# Fitting an antibody to SdhE

An asparagine sits where a helix of the target gives way to a loop, and the starting antibody grips it with hydrogen bonds. The target is FAD assembly factor SdhE from Candidatus Endolissoclinum faulkneri, and the binder is an antibody Fv.

Target sequence: MTKALEARKKQLRYRSTHTGSKDTELILGQFANKHLESLGESDLDKYEHLLNIEHNLLYRLITNKKIPDKELDTSVLQMLRMLTLNCIK

Starting design: VH: EVKLHQSGAELVNPGASVKISCKAPGYTYTGFRMEWVKQRPGHGLEWIGEINTYNGFTNYNEKFKDKATFTADTSSNTAYMQLSSLTSDDSAVYYCAKRPLFYWGQGTTVTVSS VL: DIELTQSPSSMYASLGERVTITCKASQDSSNYMNWFQQKPGKSPKTLIYHADDLMDGVPSRFSGSGSGQDYSLIISSLEFEDMGIYYCLQKVNGIFTFGGGTKLELK

Here is the predicted structure of the unmutated complex.
């Protein structure tokens, strides 16, 4: 694993817990703890793109309140939605 | 199909600089990654580099690190590439492409003349 | 160091024929392999991303396959509108590399 990949994962872990929204940070923090270290570059691109979404829209996507377009309809979003079932109870 | 909008064709003198813009259609993001690609007549596609507009970080193909400079205005969803010290080898069509799915711009033709 | 070999460089094919274009990576790209079509005078268009995921609006006769170092773009039954140049693209360690392209022409 390259230094660049390690640095990218560290940055994404930080972003997962610093979104500015408590509800999204809870779900994203759990995802980062559980999955982030095992993601390849393809899945890291998918996750990073989700983190770039404005937090209100992201929360609606994660909680199944918004149908994603193709760019967002990824396996990573599905993993986040599965974690939502455990976090929002 | 989603298309990015690039600035128009440029006819420039050797040694000059140009700045090409590339605007992504609007939806709310805190940033995106934009790729820049060169295509000369009779040549294939060459990756120039990328900018992550979330943090301003750039990653250049070593071949182009002294030729291209990337900037961005995240509030307008616009990325820029400046090409400096232009020579005839820089005459090409330049594309932007937005990740993760590579939505392409229409291309910007740069012609370096005497 | 990072090389992406696309084959063939050009080919002729008949309507209805199955067409296969290959890209061989010098390193495992972990399914980060995109395929693009470029028609004359137009910008490239993404067909396949992440090895086998088809873009919306791309005909189902297009498919991608492969893993590790060996990837293919397949057109199951060639149509007239499929003429053009096809490129693959890999990403390894933050570096994108295009294949050399495949010019597809009618026989």
């Amino acid at each position: 694993m390259t230094k660049a990949l390690e640095a990218r994962k560290k940055q994404l872990r930080y972003r997962s817990t610093h979104t500015g929204s408590k509800d999204t940070e809870l779900i994203l923090g759990q995802f980062a703890n559980k999955h982030l270290e095992s993601l390849g570059e393809s899945d890291l691109d998918k996750y990073e793109h989700l983190l770039n979404i404005e937090h209100n829209l992201l929360y609606r996507l994660i909680t199944n309140k918004k149908i994603p377009d193709k760019e967002l309809d990824t396996s990573v979003l599905q993993m986040l939605r599965m974690l939502t079932l455990n976090c929002i109870k | 199909e989603v298309k990015l909008h690039q600035s128009g064709a440029e006819l420039v003198n050797p040694g000059a600089s140009v700045k090409i813009s590339c605007k992504a259609p609007g939806y709310t993001y805190t940033g995106f990654r934009m790729e820049w690609v060169k295509q000369r007549p009779g040549h294939g596609l060459e990756w120039i580099g990328e900018i992550n507009t979330y943090n301003g970080f750039t990653n250049y193909n070593e071949k182009f690190k002294d030729k291209a400079t990337f900037t961005a205005d995240t509030s307008s969803n616009t990325a820029y590439m400046q090409l400096s010290s232009l020579t005839s080898d820089d005459s090409a069509v330049y594309y932007c492409a937005k990740r993760p799915l590579f939505y392409w711009g229409q291309g910007t033709t740069v012609t370096v003349s005497s | 160091d990072i090389e992406l070999t696309q084959s063939p460089s050009s080919m002729y094919a008949s309507l209805g024929e199955r067409v296969t274009i290959t890209c061989k990576a010098s390193q495992d790209s972990s399914n980060y392999m995109n395929w693009f079509q470029q028609k004359p005078g137009k910008s490239p268009k993404t067909l396949i991303y992440h090895a086998d995921d088809l873009m919306d609006g791309v005909p189902s006769r297009f498919s991608g396959s492969g893993s590790g170092q060996d990837y293919s773009l397949i057109i199951s039954s060639l149509e007239f509108e499929d003429m053009g140049i096809y490129y693959c693209l890999q990403k390894v360690n933050g570096i994108f590399t295009f294949g050399g392209g495949t010019k597809l022409e009618l026989k």

Every structure here is predicted, and every outcome comes from comparing modelled interfaces, with nothing measured. Binder residues carry VH or VL and are numbered sequentially along each chain; unprefixed residues belong to the target. Each candidate is built on the reference, the best design so far, and compared with it.

## The asparagine and the charged helix face

Q: VH T30 hydrogen-bonds to the backbone of that asparagine, N52. VH P100 rests against H49 and E71, and VL D53 has no steady contact. What does VH T30->A / VH P100->S / VL D53->E do?

A: The candidate ranks far lower, and the model cannot place it with confidence. Losing the threonine hydroxyl or the proline's rigidity could be responsible.

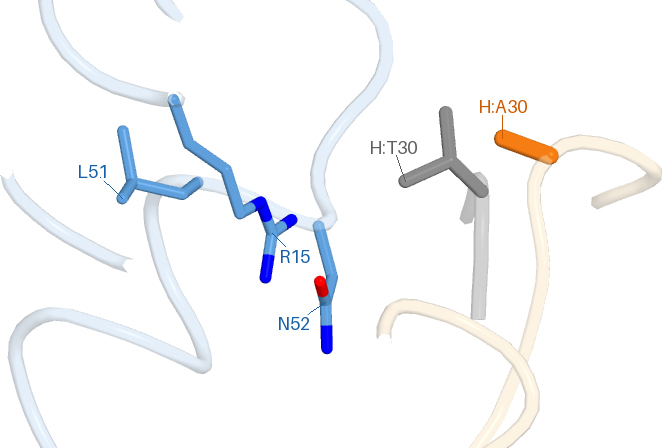
VH T30->A overlaid on the reference pose near R15, L51 and N52, with the old side chain gray, the new one orange and target residues blue. Each close-up shows one of several predicted models, with close polar atoms joined by dashes; the text goes by what most predictions agree on, which may be fewer bonds.

Q: VH N55 has no steady contact, VH L101 lies against K70 and E71, and VL K91 forms salt bridges with E41 and D45. How does VH N55->D / VH L101->R / VL K91->R fare?

A: Computed binding goes up, and all three mutations enter the reference. VH D55 and VH N52 now hydrogen-bond to Q11, while VH F57 reaches A7. VH R101 stays against E71, though near the like charge of K70, and VL R91 bridges to E41 alone. VH K98 loses its bridge to E71. The added CDR-H2 contacts may outweigh the losses, but no mutation is isolated.

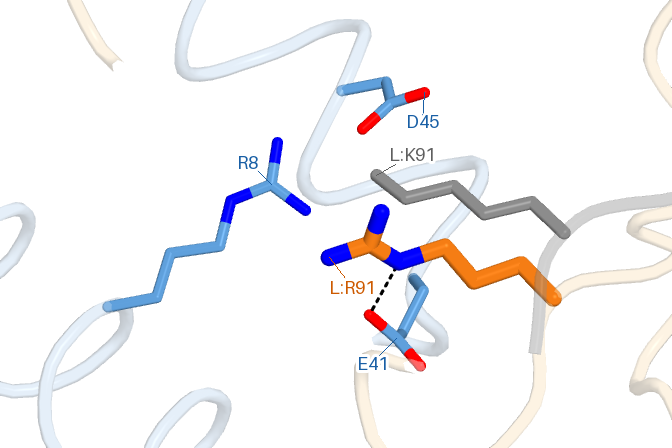
VL K91->R with R8, E41 and D45.

Q: VH T30 holds N52, VH Y103 grazes E71, and VL Y32 covers E41, S42 and D45, hydrogen-bonding to D45. What follows from VH T30->Y / VH Y103->L / VL Y32->L?

A: It is predicted to diminish binding sharply, and no reliable pose emerges. Leucine cannot supply the hydrogen bond to D45, and tyrosine may be too bulky beside N52.

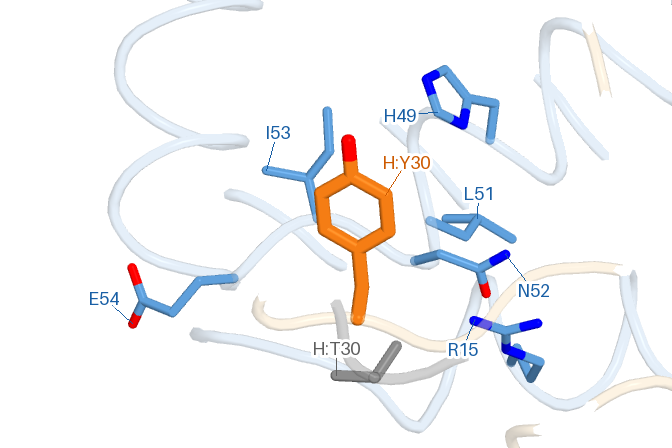
VH T30->Y overlaid on the reference pose, with R15 and the stretch around N52.

Q: VH P100 now meets D45 and H49, VL R91 pairs with E41, and the backbone of VL G94 hydrogen-bonds to E41. What about VH P100->N / VL R91->F / VL G94->D?

A: This is computed to be strongly unfavorable. The pose shifts: VH N100 only brushes N56, VL F91 lies against E54, VL D94 has no steady partner, and VH Y29 loses H49, N52 and I53. Removing a positive charge and adding a negative one near E41 plausibly dislodges the binder.

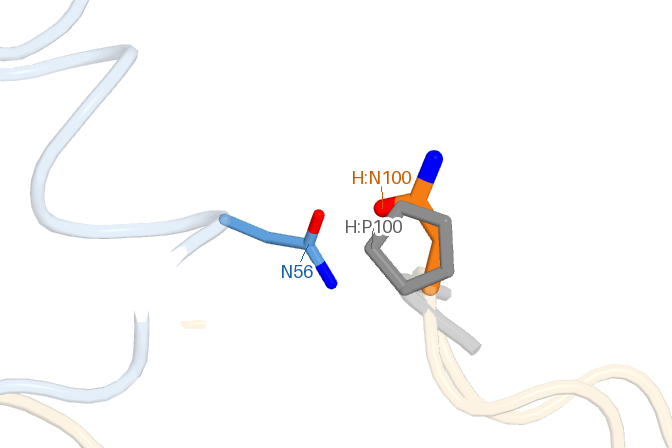
VH P100->N and N56, with the old binder overlaid on the new pose.

## CDR-H1 and its neighbors

Q: VH Y29 lies across H49, N52 and I53, and VH F32 grazes N52. VH R33 bridges to E48 while pressing against the like-charged R8. What does VH Y29->L / VH F32->Y / VH R33->H do?

A: Computed binding drops steeply. VH L29 only skims N52 and I53, VH Y32 still grazes N52, and VH H33 keeps a hydrogen bond to E48 without the salt bridge. Less packing and weaker charge pairing probably both contribute.

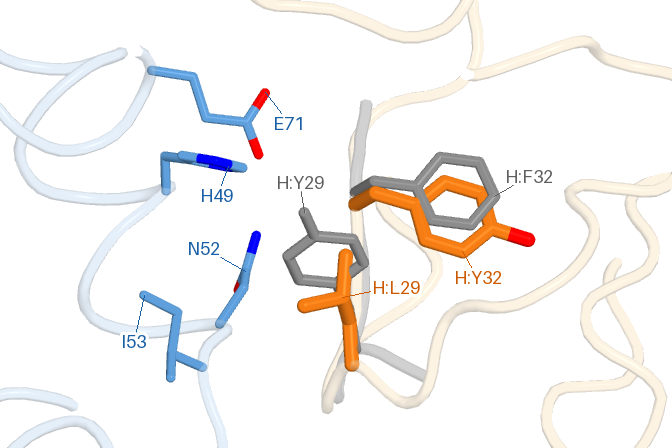
VH Y29->L and VH F32->Y with H49, N52, I53 and E71.

Q: VH R33 pairs with E48, while VL L54 and VL V92 lightly touch K70 and E41, respectively. How does VH R33->H / VL L54->W / VL V92->I compare?

A: It ranks lower. Histidine again trades the salt bridge for a hydrogen bond, and the VL contacts stay marginal. The pose shifts, rearranging the bonds around N52 and drawing VH Y29 off H49 and N52. Both histidine candidates suggest that pairing with E48 is worth the proximity to R8.

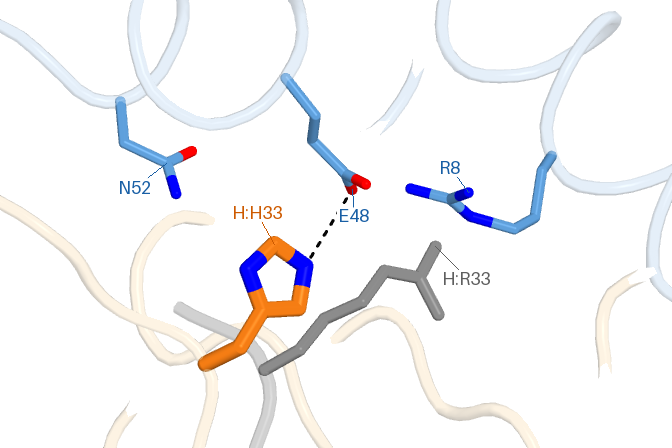
VH R33->H with R8, E48 and N52.

Q: The backbone of VH G31 hydrogen-bonds to N52, VH Y54 leans on R15, and VH Y103 grazes E71. What follows from VH G31->F / VH Y54->V / VH Y103->I?

A: It is expected to reduce affinity greatly. VH F31 keeps its backbone bond, but neighboring VH T30 loses both hydrogen bonds to N52. VH V54 and VH I103 make no steady contact. The phenyl ring may disturb the loop, and valine lacks a flat face for R15 to rest on.

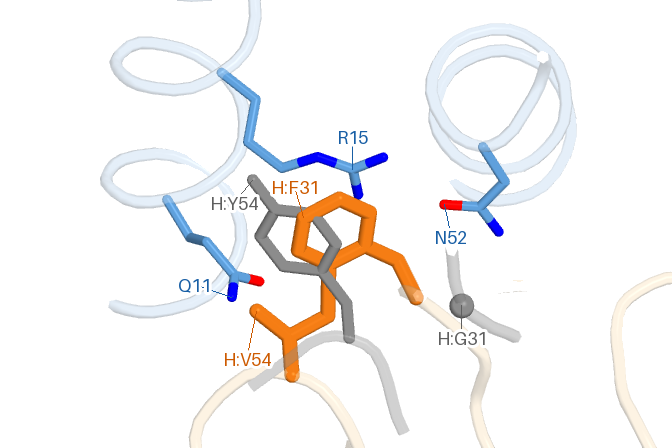
VH Y54->V and VH G31->F with Q11, R15 and N52.

## CDR-H3, CDR-L3 and the acidic residues

Q: VH R101 sits against E71 near K70, VL D52 has no steady contact, and VL R91 bridges to E41. What does VH R101->P / VL D52->N / VL R91->K do?

A: The candidate ranks much lower. VH P101 still touches E71, VL N52 stays out of contact, and VL K91 keeps the bridge with less packing. VH Y103 gains a hydrogen bond to E71, but VH N52 loses Q11 and VL H50 loses S42. These modest changes do not fully explain so large a drop.

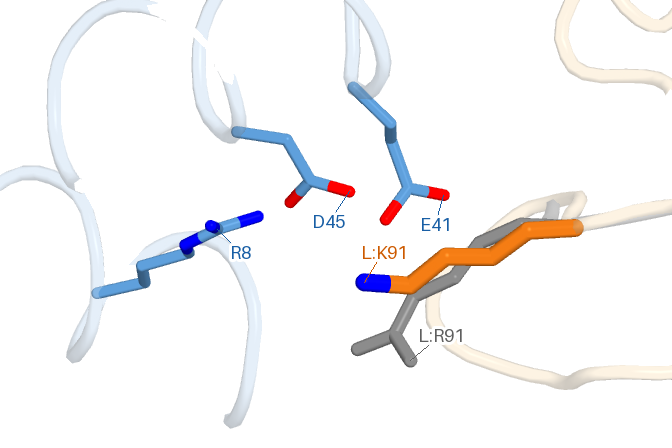
VL R91->K with R8, E41 and D45.

Q: VH F32 grazes N52, and VH P100 rests on D45 and H49. How does VH F32->Y / VH P100->Y fare?

A: The pair is predicted to boost binding and is carried forward. VH Y100 spans D45, H49 and E71 and hydrogen-bonds to the E71 backbone, while VL H50 gains a hydrogen bond to D45. VH Y32 remains marginal, so the likelier contributor is VH Y100, whose ring and hydroxyl link a helix to a neighboring loop.

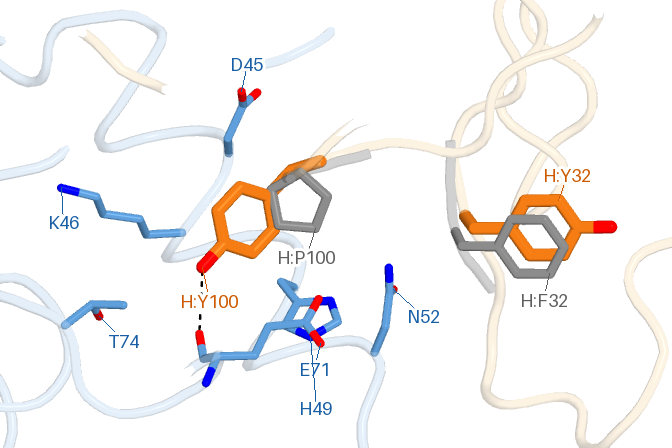
VH P100->Y and VH F32->Y with D45, H49, N52 and E71.

Q: VH T30 shares a backbone hydrogen bond with N52, and VL R91 pairs with E41. What about VH T30->L / VL R91->N?

A: Computed binding goes down. VH L30 keeps the bond and adds packing against N52, I53 and E54, but VL N91 hardly reaches E41. VH D55 also loses Q11. New bridges from VH K98 to E71 and VH R99 to E41 apparently do not make up for these losses.

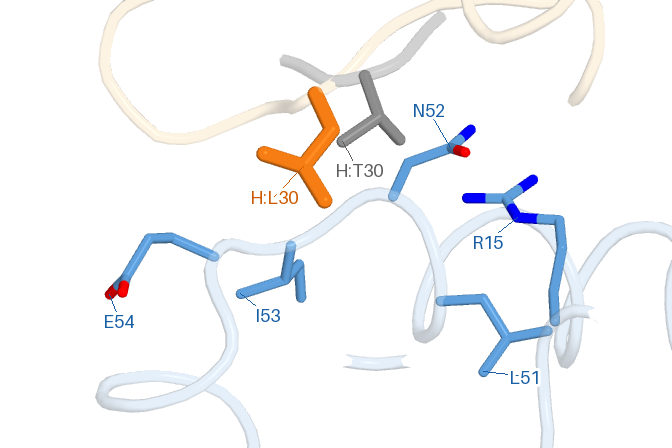
VH T30->L with R15, N52, I53 and E54.

Q: VH Y100 spans D45, H49 and E71, VL S29 has no steady contact, and VL R91 bridges to E41. What follows from VH Y100->P / VL S29->T / VL R91->K?

A: It is computed to be highly unfavorable. Proline reaches only H49, and both the VH R101 salt bridge to E71 and the VL H50 bond to D45 disappear. VL K91 preserves the arginine's contacts and VL T29 makes none, which points toward the missing tyrosine.

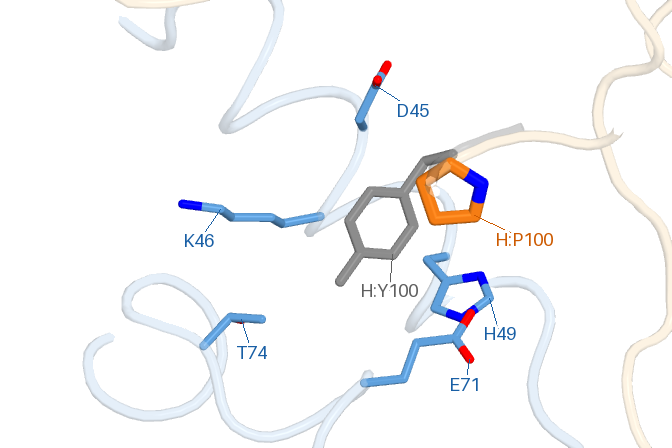
VH Y100->P with D45, H49 and E71.

Q: VH Y29 lies against N52 and I53, and VH Y100 against D45, H49 and E71. What does VH Y29->I / VH Y100->V do?

A: It ranks far lower, with no dependable placement on the target. Branched aliphatic side chains probably cannot replace the reach and broad faces of the rings.

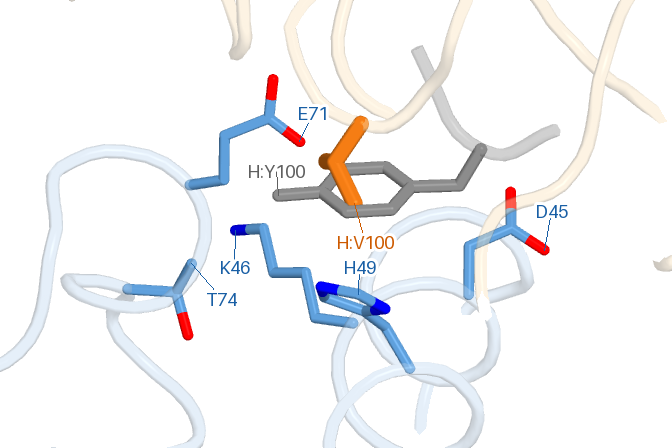
VH Y100->V with D45, H49 and E71.

Q: VH R33 pairs with E48, VH F57 touches A7, and VH Y100 lies between D45 and E71. How does VH R33->Y / VH F57->Y / VH Y100->E compare?

A: A large loss of affinity is expected, and the pose is unresolved. A glutamate between two acidic residues would likely be repelled, and tyrosine cannot form a salt bridge with E48.

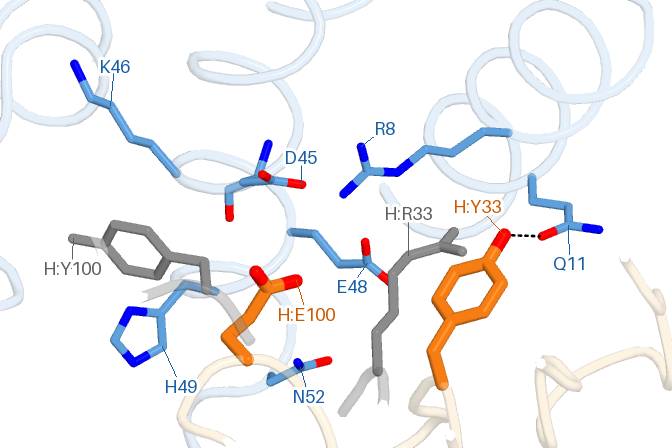
VH Y100->E and VH R33->Y with R8, D45, E48 and H49.

## Around the rim

Q: VH D55 hydrogen-bonds to Q11, and VL Y32 covers E41, S42 and D45. What follows from VH D55->H / VL Y32->K?

A: Computed binding falls sharply. VH H55 retains the Q11 bond, but VL K32 merely brushes S42. Despite some new contacts elsewhere, both the VH Y100 hydrogen bond and the VH R101 bridge to E71 are lost, as is the A7 contact. Even on this acidic patch, positive charge seems a poor substitute for a fitted ring.

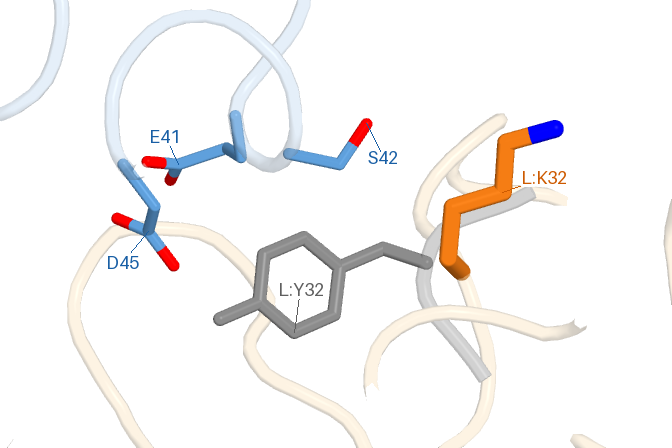
VL Y32->K with E41, S42 and D45.

Q: VH Y54 leans on R15, and VH N59 touches A4. What about VH Y54->D / VH N59->V?

A: It is predicted to diminish binding greatly, although VH D54 forms a salt bridge with R15 and VH V59 still meets A4. VH Y100 gains K46 but loses its bond to the E71 backbone. The new ion pair may be worth less than aromatic packing against the arginine.

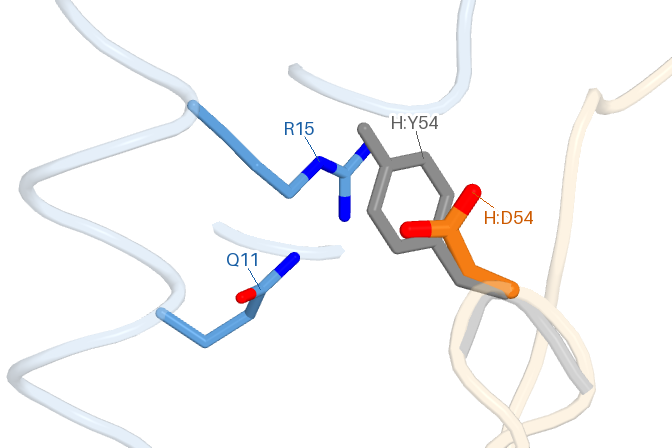
VH Y54->D with Q11 and R15.

Q: VH T30 has a backbone bond to N52, VH Y32 grazes N52, and VL D53 has no steady contact. What does VH T30->N / VH Y32->F / VL D53->N do?

A: The candidate ranks higher and becomes the reference. VH N30 keeps the backbone bond, nestles against N52 and adds a hydrogen bond to the L51 backbone. VH Y29 trades N52 for E54, and VL H50 settles against D45. VH F32 and VL N53 gain no contacts. The new amide may cap the helix end, though removing a negative charge from VL could also help.

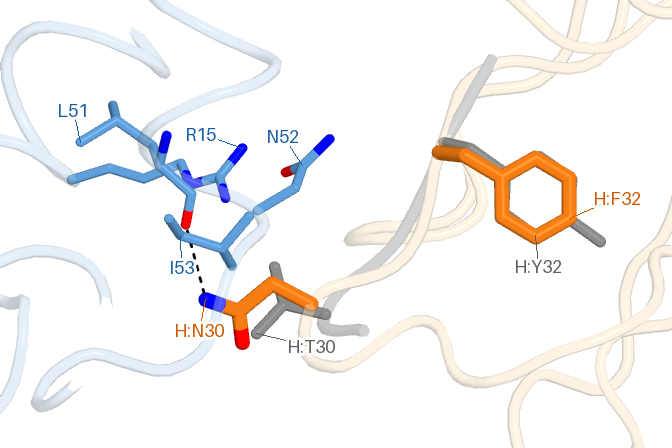
VH T30->N and VH Y32->F with R15, L51, N52 and I53.

## What the target wants

This last candidate is the best overall and ranks far higher than the start, with a confidently predicted interface. It carries VH T30->N / VH N55->D / VH P100->Y / VH L101->R / VL D53->N / VL K91->R.

Final design: VH: EVKLHQSGAELVNPGASVKISCKAPGYTYNGFRMEWVKQRPGHGLEWIGEINTYDGFTNYNEKFKDKATFTADTSSNTAYMQLSSLTSDDSAVYYCAKRYRFYWGQGTTVTVSS VL: DIELTQSPSSMYASLGERVTITCKASQDSSNYMNWFQQKPGKSPKTLIYHADNLMDGVPSRFSGSGSGQDYSLIISSLEFEDMGIYYCLQRVNGIFTFGGGTKLELK

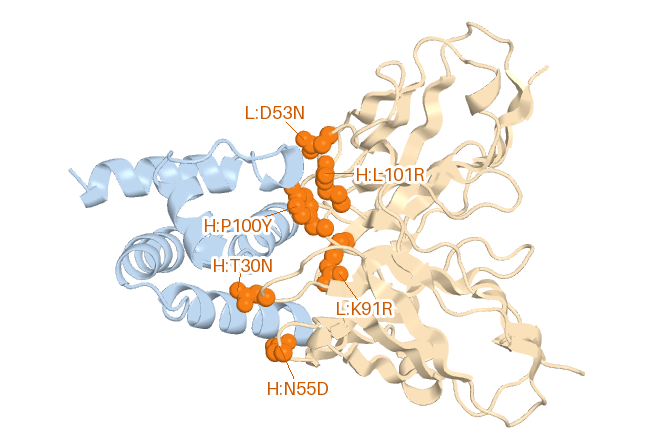
The final complex, with the target pale blue, the binder pale orange and side chains that differ from the start as orange spheres.

Mutations always came in groups, so preferences at single positions are inferences. Around N52, the predictions favor tyrosine at VH 29, a compact hydrogen-bonding side chain such as asparagine at VH 30, and glycine at VH 31. On the acidic face, they favor arginines at VH 33, VH 101 and VL 91, facing E48, E71 and E41, alongside the unchanged VH R99 facing D45. Tyrosines at VH 100 and VL 32 supply both packing and hydrogen bonds there. At the rim, R15 appears to prefer a ring at VH 54, and Q11 a polar partner at VH 55.

The predictions disfavor replacing these tyrosines with smaller or charged side chains, crowding VH 30 or VH 31, giving up the salt bridges to E41 and E48, and adding negative charge near E41, D45 or E71.